Study Guide: Learning from Mutants of a Nanobody Against GrdX

The target is the GrdX protein from Peptococcaceae; the chain used here may be only one domain of it. The binder is a nanobody of 112 residues, numbered sequentially along the chain rather than by an antibody scheme. All structures and outcomes below are computed, not measured, and real binding may differ.

Target sequence: MERAFIISNNPKVWQAYPGSQKIEGSLRQVLVHARNLIHLGCSVINHPLAGSVQLNETPFKSLILTAKSKTVDDRSVRLMESAMEVLNHSPALERKWSERVIRDFQRMDLSLLQSAVDSLPAGFILEGGSLPLPEREEERNL

Starting binder sequence: EVQLVESGGGLVQAGGSLRLSCVASGINIGGRPMAWYRQPPGNERDWVATIVSDTKTYADSVKGRFTVSRDNAKNTLYLQMNSLEPEDTATYYCWDILDDIWGQGTLVTVSS

The two are predicted to dock like this:
Amino acid sequence: MERAFIISNNPKVWQAYPGSQKIEGSLRQVLVHARNLIHLGCSVINHPLAGSVQLNETPFKSLILTAKSKTVDDRSVRLMESAMEVLNHSPALERKWSERVIRDFQRMDLSLLQSAVDSLPAGFILEGGSLPLPEREEERNL
Amino acid sequence: EVQLVESGGGLVQAGGSLRLSCVASGINIGGRPMAWYRQPPGNERDWVATIVSDTKTYADSVKGRFTVSRDNAKNTLYLQMNSLEPEDTATYYCWDILDDIWGQGTLVTVSS
Repeated sequence: MERAFIISNNPKVWQAYPGSQKIEGSLRQVLVHARNLIHLGCSVINHPLAGSVQLNETPFKSLILTAKSKTVDDRSVRLMESAMEVLNHSPALERKWSERVIRDFQRMDLSLLQSAVDSLPAGFILEGGSLPLPEREEERNL
Repeated sequence: EVQLVESGGGLVQAGGSLRLSCVASGINIGGRPMAWYRQPPGNERDWVATIVSDTKTYADSVKGRFTVSRDNAKNTLYLQMNSLEPEDTATYYCWDILDDIWGQGTLVTVSS
């Protein structure tokens, strides 16, 4: 079984996935943290630019990473470089979002992350969560 | 419009079992991120368990004793509580994480 874990700056993700690593900060800080882990041998599973939200206007990002390996994963390095490049060339938008809009971004980010977690290949275990194996046991408990 | 209504609380002796229900209306709970919290008397709400799609997560204090589940046909979230201890005494709340909606709570009292 391969281990996966979540890093996120999104409080709704922290609540939905209590085992996630909390990044108290900006979307950029999430990307920097992921990049550092990738250079230590982790791989990113979900695309950092995934989703239909305008990249430079969302304050939240959630990423699924795998446990370290002995080698640096070239694909993950390239994905993070691409995401950082997009972020660096995005115009700085000095918008103050309403509380409602912030909540909408949080909901959207959580929904995208949920889709990515649900699509994890067989053989992955999400750190801090229970195994989904008892889907059959859950049915028997009914 | 959207409501979560907990039930199934009551008085139970230590070592006993209860099953709590949270019936949703105005929303389909489906695979939505849902959680159980509890508030012991005079204390803050503590996280108990979370379910997102088929992924279940538990607080260390309840792991192995409590099971979260849902029945989409009945639009109901469940918390099966076994091997209850007096420290489990609390008002239990269900919570829809996406829309930040809480139920009214159901009281569980575990006597020694």

In its modelled pose, the starting design sits against a target surface built from helix residues (K12, Q15, A16, R107, L110, S111, Q114, D118) and a nearby stretch of loop and strand (Y17, P18, L126 to P132). CDR1 contributes a hydrogen bond from the backbone of G31 to target Q114, and P33 rests on L110. In CDR2, T50 and V52 cover A16, S53 hydrogen-bonds to Q114 and D118, K56 bonds to S130 and pairs with E138, and T57 lies on P18 and G129. In CDR3, W95 contacts Q15, I97 and L98 fill greasy ground near A16 and L110, and D99 forms a salt bridge with R107. Framework residue W47 also leans on P18.

Each mutant below is compared with the incumbent, the best design so far.

1. Problem: The first mutant carries T55I in CDR2. The threonine makes only slight contact with target V117, L126 and S130. What does a greasier side chain do here? Solution: The substitution is predicted to improve binding by a large margin, and the mutant becomes the incumbent. I55 now rests against L126, while T57 gives up its contact with G129. A likely reason is that isoleucine suits a hydrophobic neighbour better than threonine does.

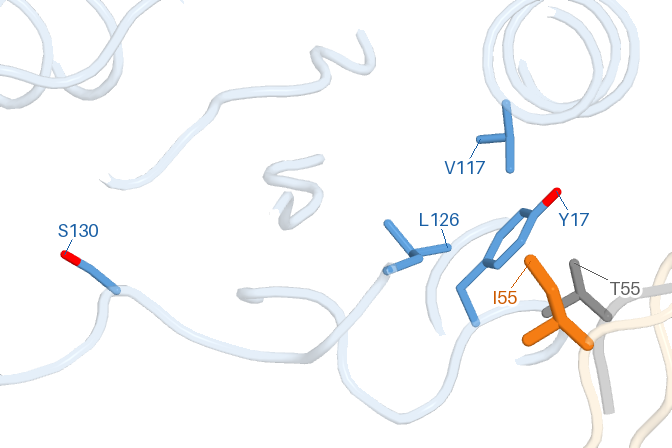
Close-up of T55I, with the old side chain in gray, the new one in orange and target residues Y17, V117, L126 and S130 in blue. In every panel, a dashed line is a polar contact in that particular model; the text counts only contacts that most of the models share.

2. Problem: Three substitutions arrive together, R32Q/S53R/I55N. R32 hardly meets Q114, S53 hydrogen-bonds to Q114 and D118, and I55 covers L126. How does the trio fare? Solution: It ranks far worse, so the incumbent stays. The model offers no dependable placement for this mutant, so its new contacts can't be read. Swapping a small hydroxyl for a long charged chain, and a greasy side chain for a polar one, may both hurt, but the trial can't divide the blame.

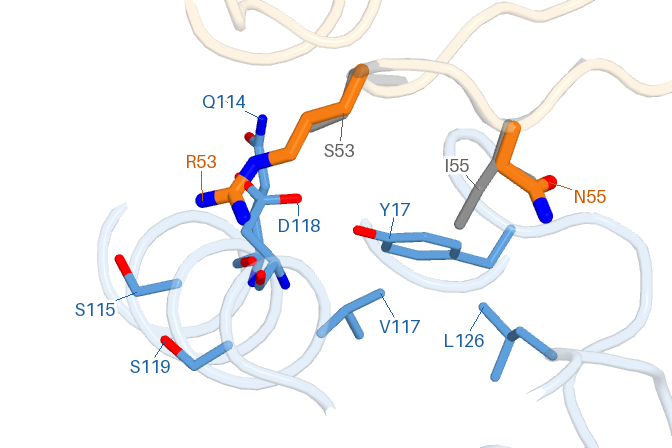
Close-up of S53R and I55N, the mutant laid onto the earlier design's pose, with target residues Y17, Q114, S115, V117, D118, S119 and L126.

3. Problem: S53A alters position 53 alone. The serine hydrogen-bonds to target Q114 and D118, and alanine is about the same size but has no hydroxyl. Does that matter? Solution: The substitution is expected to hurt badly, and the incumbent is kept. No trustworthy pose emerges to show what A53 touches. The probable cause is the missing hydroxyl, since alanine's side chain cannot hydrogen-bond to either target residue.

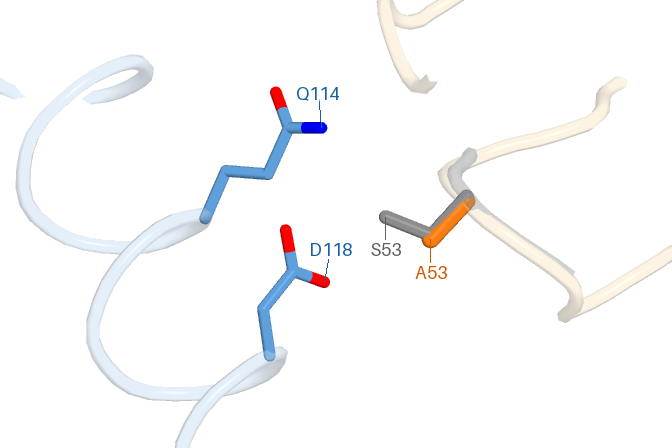
Close-up of S53A, the mutant laid onto the earlier design's pose, with target residues Q114 and D118.

4. Problem: D100N trades a charged CDR3 side chain for a neutral one of similar shape. In the incumbent, D100 forms a salt bridge with target R103. What follows? Solution: Binding is predicted to be strongly impaired, and D100 remains. The mutant's pose is too uncertain to describe new contacts. Loss of the negative charge is the natural suspect, because asparagine cannot form a salt bridge with arginine.

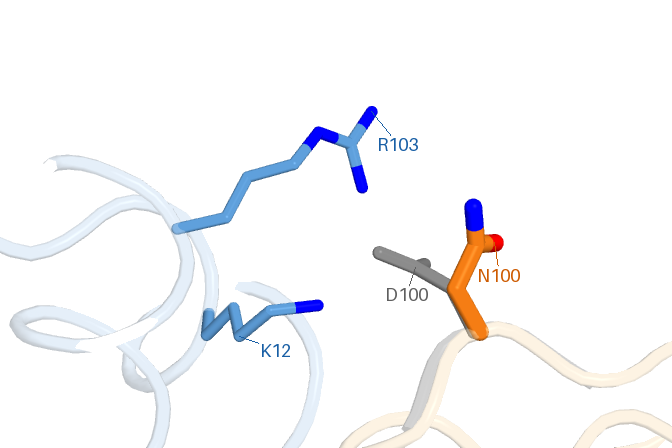
Close-up of D100N, the mutant laid onto the earlier design's pose, with target residues K12 and R103.

5. Problem: G31V puts a branched, greasy side chain on a CDR1 glycine whose backbone hydrogen-bonds to target Q114. Is there a gain or a loss? Solution: Neither, to any clear degree: the mutant ranks about level with the incumbent, which is retained. V31 makes the same backbone bond to Q114. The contact doesn't depend on a side chain, which may be why the change matters so little.

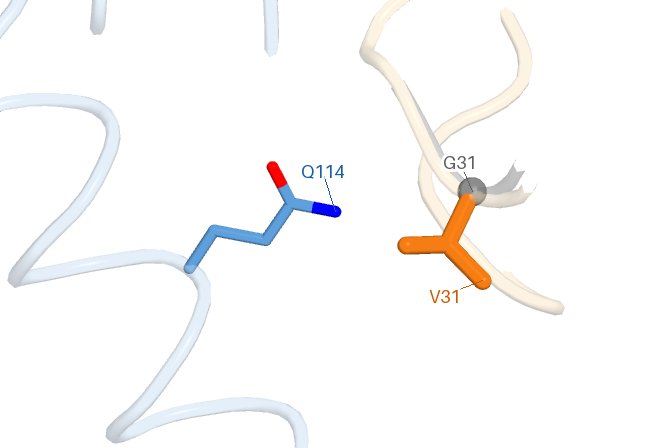
Close-up of G31V, the old binder laid onto the new pose, with target residue Q114.

6. Problem: G31Q tests the same CDR1 position with a longer, polar side chain. Again, the glycine it replaces reaches Q114 through its backbone. What is the effect? Solution: The ranking is essentially unchanged, and G31 stays in the incumbent. Q31 preserves the backbone bond, and its side chain adds no listed contact with the target. That would explain the flat result.

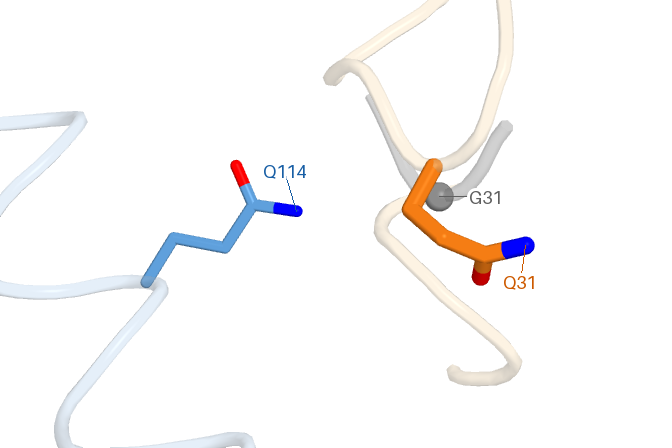
Close-up of G31Q, with target residue Q114.

7. Problem: D99R reverses the charge of a CDR3 residue. D99 forms a salt bridge with target R107. Can arginine take its place? Solution: The mutant ranks far worse, and the incumbent keeps D99. No reliable arrangement is modelled for R99. Like charges repel, so placing arginine opposite R107 probably turns an attraction into a clash of charge.

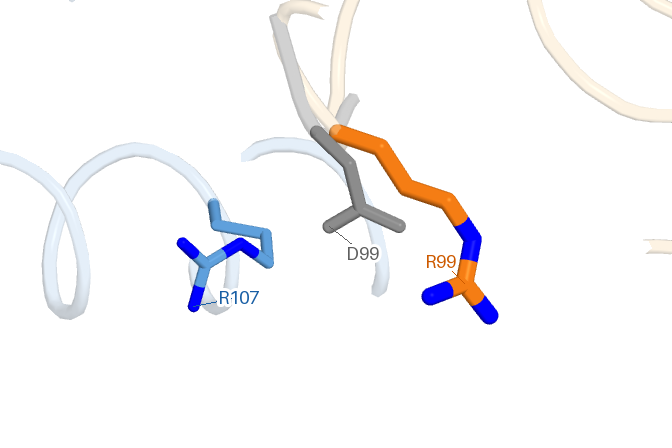
Close-up of D99R, the mutant laid onto the earlier design's pose, with target residue R107.

8. Problem: G31R/T50V/T57P changes CDR1 once and CDR2 twice. G31 bonds to Q114 through its backbone, T50 covers A16, and T57 lies against P18. What becomes of binding? Solution: It is predicted to be impaired severely, and none of the three is carried forward. The model settles on no firm pose. Proline's rigidity could disturb the CDR2 loop, but that is only one possibility, as the substitutions were not tested apart.

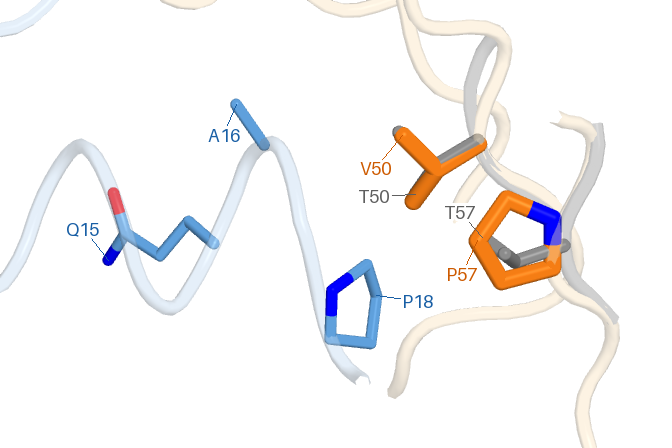
Close-up of T57P and T50V, the mutant laid onto the earlier design's pose, with target residues Q15, A16 and P18.

9. Problem: T50N/I55W/T57A reworks CDR2 at three places. T50 touches A16, I55 touches L126, and T57 touches P18. Does the combination help? Solution: Yes, it ranks plainly better and becomes the incumbent, with all three substitutions carried forward. The N50 side chain hydrogen-bonds to the backbone of Q15 and A16. W55 spreads over Y17, P18, L126, G128, G129, S130 and L131, while A57 still meets P18. Tryptophan's large aromatic surface plausibly contributes, though the trio's gain can't be assigned to one member.

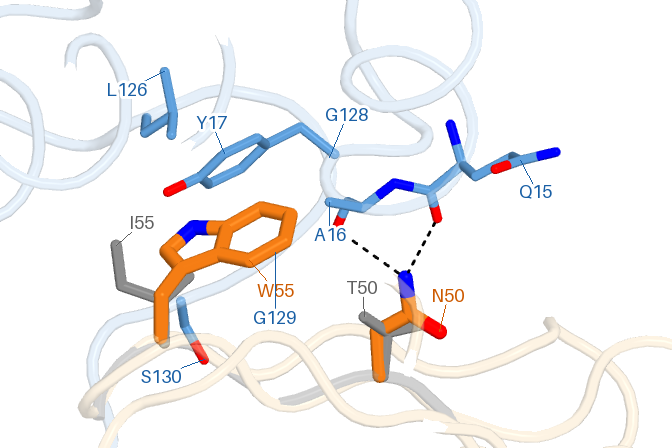
Close-up of I55W and T50N, the old binder laid onto the new pose, with target residues Q15, A16, Y17, L126, G128, G129 and S130.

10. Problem: P33L/I97F/L98G alters CDR1 and CDR3 together. P33 rests on L110 and Q114; I97 covers Q15 and A16 and bonds to K12 through its backbone; L98 sits against R107 and L110. What is the result? Solution: The mutant is expected to bind much less well, and the incumbent is unchanged. Its pose can't be trusted for detail. Glycine at 98 removes a hydrophobic side chain facing L110, a plausible loss, but the other two changes may matter as much.

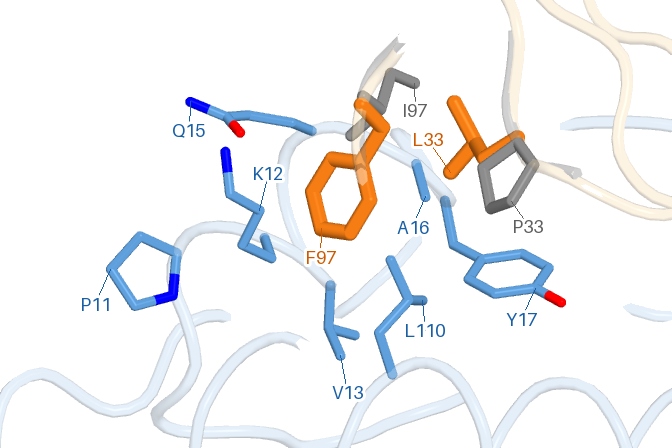
Close-up of I97F and P33L, the mutant laid onto the earlier design's pose, with target residues P11, K12, V13, Q15, A16, Y17 and L110.

11. Problem: G31A/L98F/D100I combines a small CDR1 change with two in CDR3. G31 bonds to Q114 by its backbone, L98 contacts R107 and L110, and D100 now only grazes K12. How does the set perform? Solution: It ranks far worse, leaving the incumbent in place. No dependable contacts can be given for the new residues. D100I removes a negative charge close to K12, which may hurt, but L98F and G31A were changed at the same time.

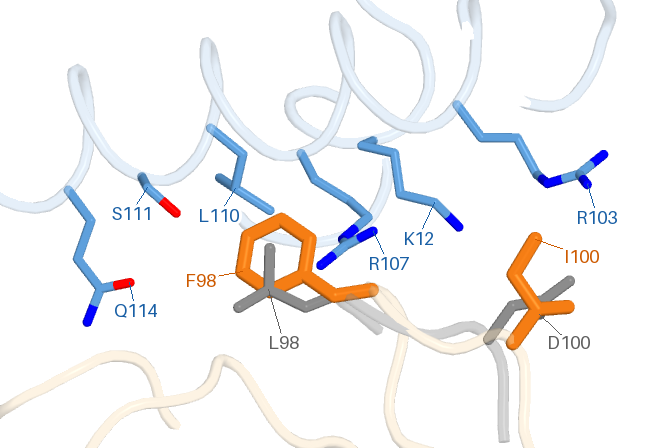
Close-up of L98F and D100I, the mutant laid onto the earlier design's pose, with target residues K12, R103, R107, L110, S111 and Q114.

12. Problem: W95T replaces a large aromatic CDR3 residue with a small polar one. W95 contacts target Q15. Is its bulk needed? Solution: Apparently not much: the mutant ranks about the same, and the incumbent keeps its tryptophan. T95 holds no lasting contact with the target. Elsewhere, binder Y37 gains a hydrogen bond to Q15 and D100 gains a salt bridge with K12, which may offset the loss.

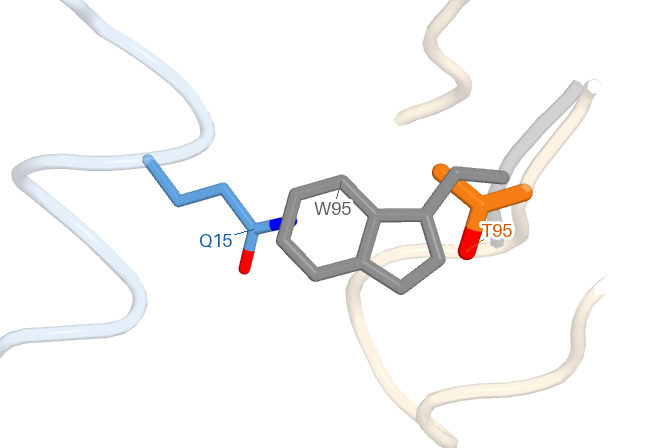
Close-up of W95T, with target residue Q15.

13. Problem: G31S gives the CDR1 glycine a small hydroxyl side chain. The existing link to Q114 comes from the backbone. Does the addition count? Solution: It makes no clear difference, so the incumbent stands. S31 repeats the backbone bond to Q114 and no further contact is listed, in keeping with a position whose side chain has little to do.

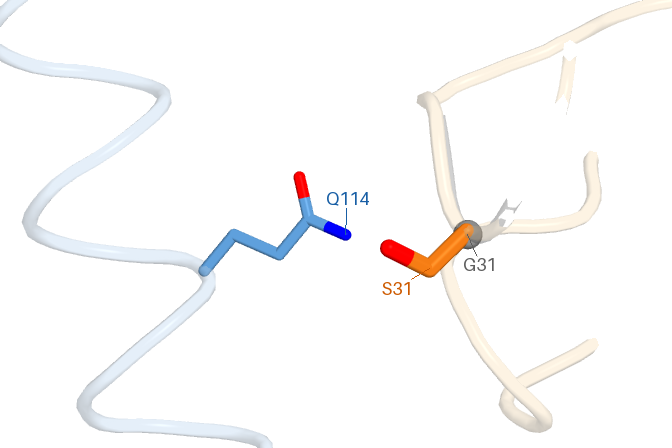
Close-up of G31S, with target residue Q114.

14. Problem: D54E/A57Y/D100E lengthens two acidic side chains and enlarges a small one. D54 touches P132, A57 touches P18, and D100 only grazes K12. What happens? Solution: Binding is predicted to be greatly impaired, and the incumbent remains. E100 gains a salt bridge with K12 and Y57 covers Y17 and P18, but E54 has no stable partner. The pose shifts: W55 loses Y17, P18 and G128 and gains V117. Bulky Y57 may be crowding W55 off shared ground, though the three changes are not separated.

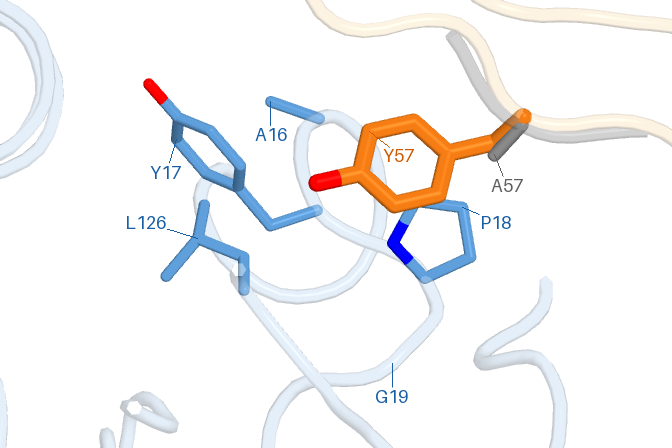
Close-up of A57Y, the old binder laid onto the new pose, with target residues A16, Y17, P18, G19 and L126.

15. Problem: I97Y places a larger aromatic residue, with a hydroxyl, in the middle of CDR3. I97 covers Q15 and A16, and its backbone bonds to K12. Does the site accept it? Solution: The substitution is expected to hurt badly, and I97 is kept. The model gives no firm position for Y97. Tyrosine's extra size is the likeliest difficulty where isoleucine already fits.

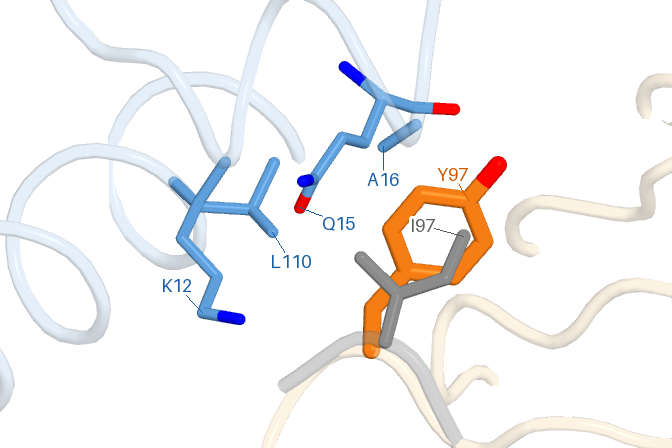
Close-up of I97Y, the mutant laid onto the earlier design's pose, with target residues K12, Q15, A16 and L110.

16. Problem: S53T/W55N/K56Q changes three consecutive CDR2 residues. S53 hydrogen-bonds to Q114 and D118, W55 spans Y17, P18, L126 and G128 to L131, and K56 pairs backbone to backbone with S130. What is the combined effect? Solution: The mutant ranks far worse, and the incumbent holds. Its contacts are left unresolved by the model. Asparagine offers far less hydrophobic surface than tryptophan, a probable part of the loss, but the shares of S53T and K56Q are unknown.

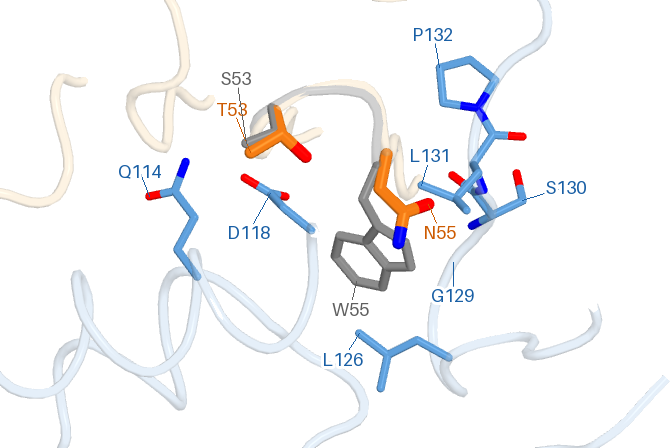
Close-up of W55N and S53T, the mutant laid onto the earlier design's pose, with target residues Q114, D118, L126, G129, S130, L131 and P132.

17. Problem: R32W/S53H/W55R touches CDR1 once and CDR2 twice. R32 barely meets Q114, S53 hydrogen-bonds to Q114 and D118, and W55 covers the broad patch from Y17 to L131. Is this an improvement? Solution: No, it is predicted to impair binding severely, and the incumbent is unchanged. No credible pose shows where the new side chains go. Trading W55 for a charged arginine probably sacrifices hydrophobic cover, although the other two substitutions could share the blame.

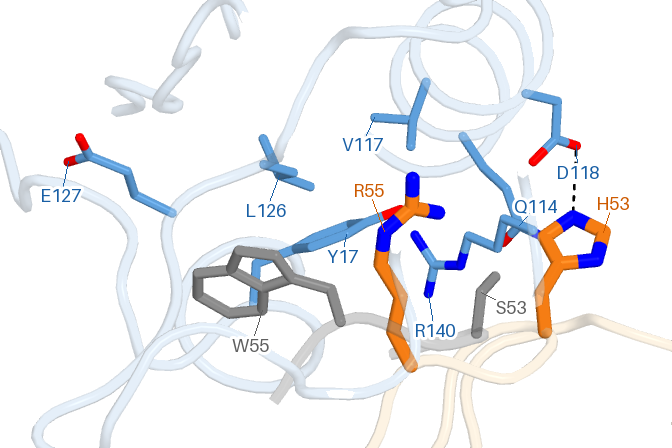
Close-up of W55R and S53H, with target residues Y17, Q114, V117, D118, L126, E127 and R140.

The best design overall is therefore the mutant from problem 9, which differs from the start by T50N/T55W/T57A. It ranks far better than the starting design, and its modelled interface is a confident one.

Final binder sequence: EVQLVESGGGLVQAGGSLRLSCVASGINIGGRPMAWYRQPPGNERDWVANIVSDWKAYADSVKGRFTVSRDNAKNTLYLQMNSLEPEDTATYYCWDILDDIWGQGTLVTVSS

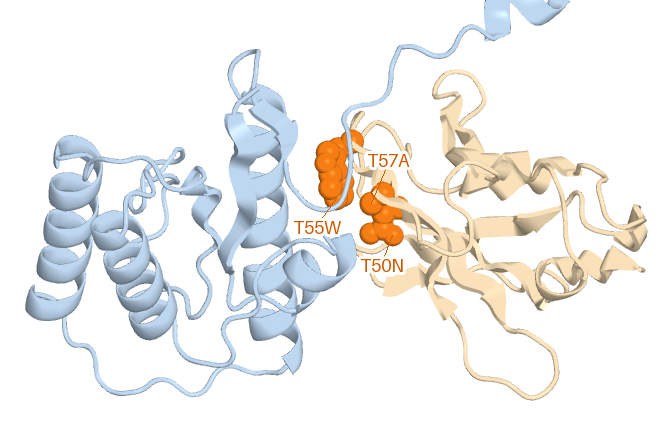
The whole final complex, with the target in pale blue, the binder in pale orange and the side chains that differ from the start as orange spheres.

What this target wants from a binder

The predictions favor a broad hydrophobic residue at 55, facing L126 and its neighbouring loops. Isoleucine alone beats threonine, and tryptophan belongs to the best combination; asparagine and arginine appear only in mutants that fare badly. Position 53 favors serine, whose hydroxyl serves Q114 and D118: alanine alone is costly, and arginine, threonine and histidine all sit in failed combinations.

Nearby, asparagine at 50 and a small residue at 57 are favored as part of the winning trio, not as proven single gains. Valine at 50, and proline or tyrosine at 57, occur only in losing sets.

In CDR3, the predictions favor aspartate at 99 to face R107, and aspartate at 100 near K12 and R103. Reversing the first charge or neutralising the second hurts on its own. Isoleucine suits 97, where tyrosine alone fails. Leucine at 98 looks worth keeping against L110, though its replacements were tested only in company.

Two positions look tolerant. At 31 the backbone does the work, and valine, glutamine and serine change little; arginine and alanine were seen only in failed groups. W95 can become threonine at little predicted cost. Above all, the predictions advise against losing the hydroxyl at 53, the acidic charges at 99 and 100, or the greasy cover at 55.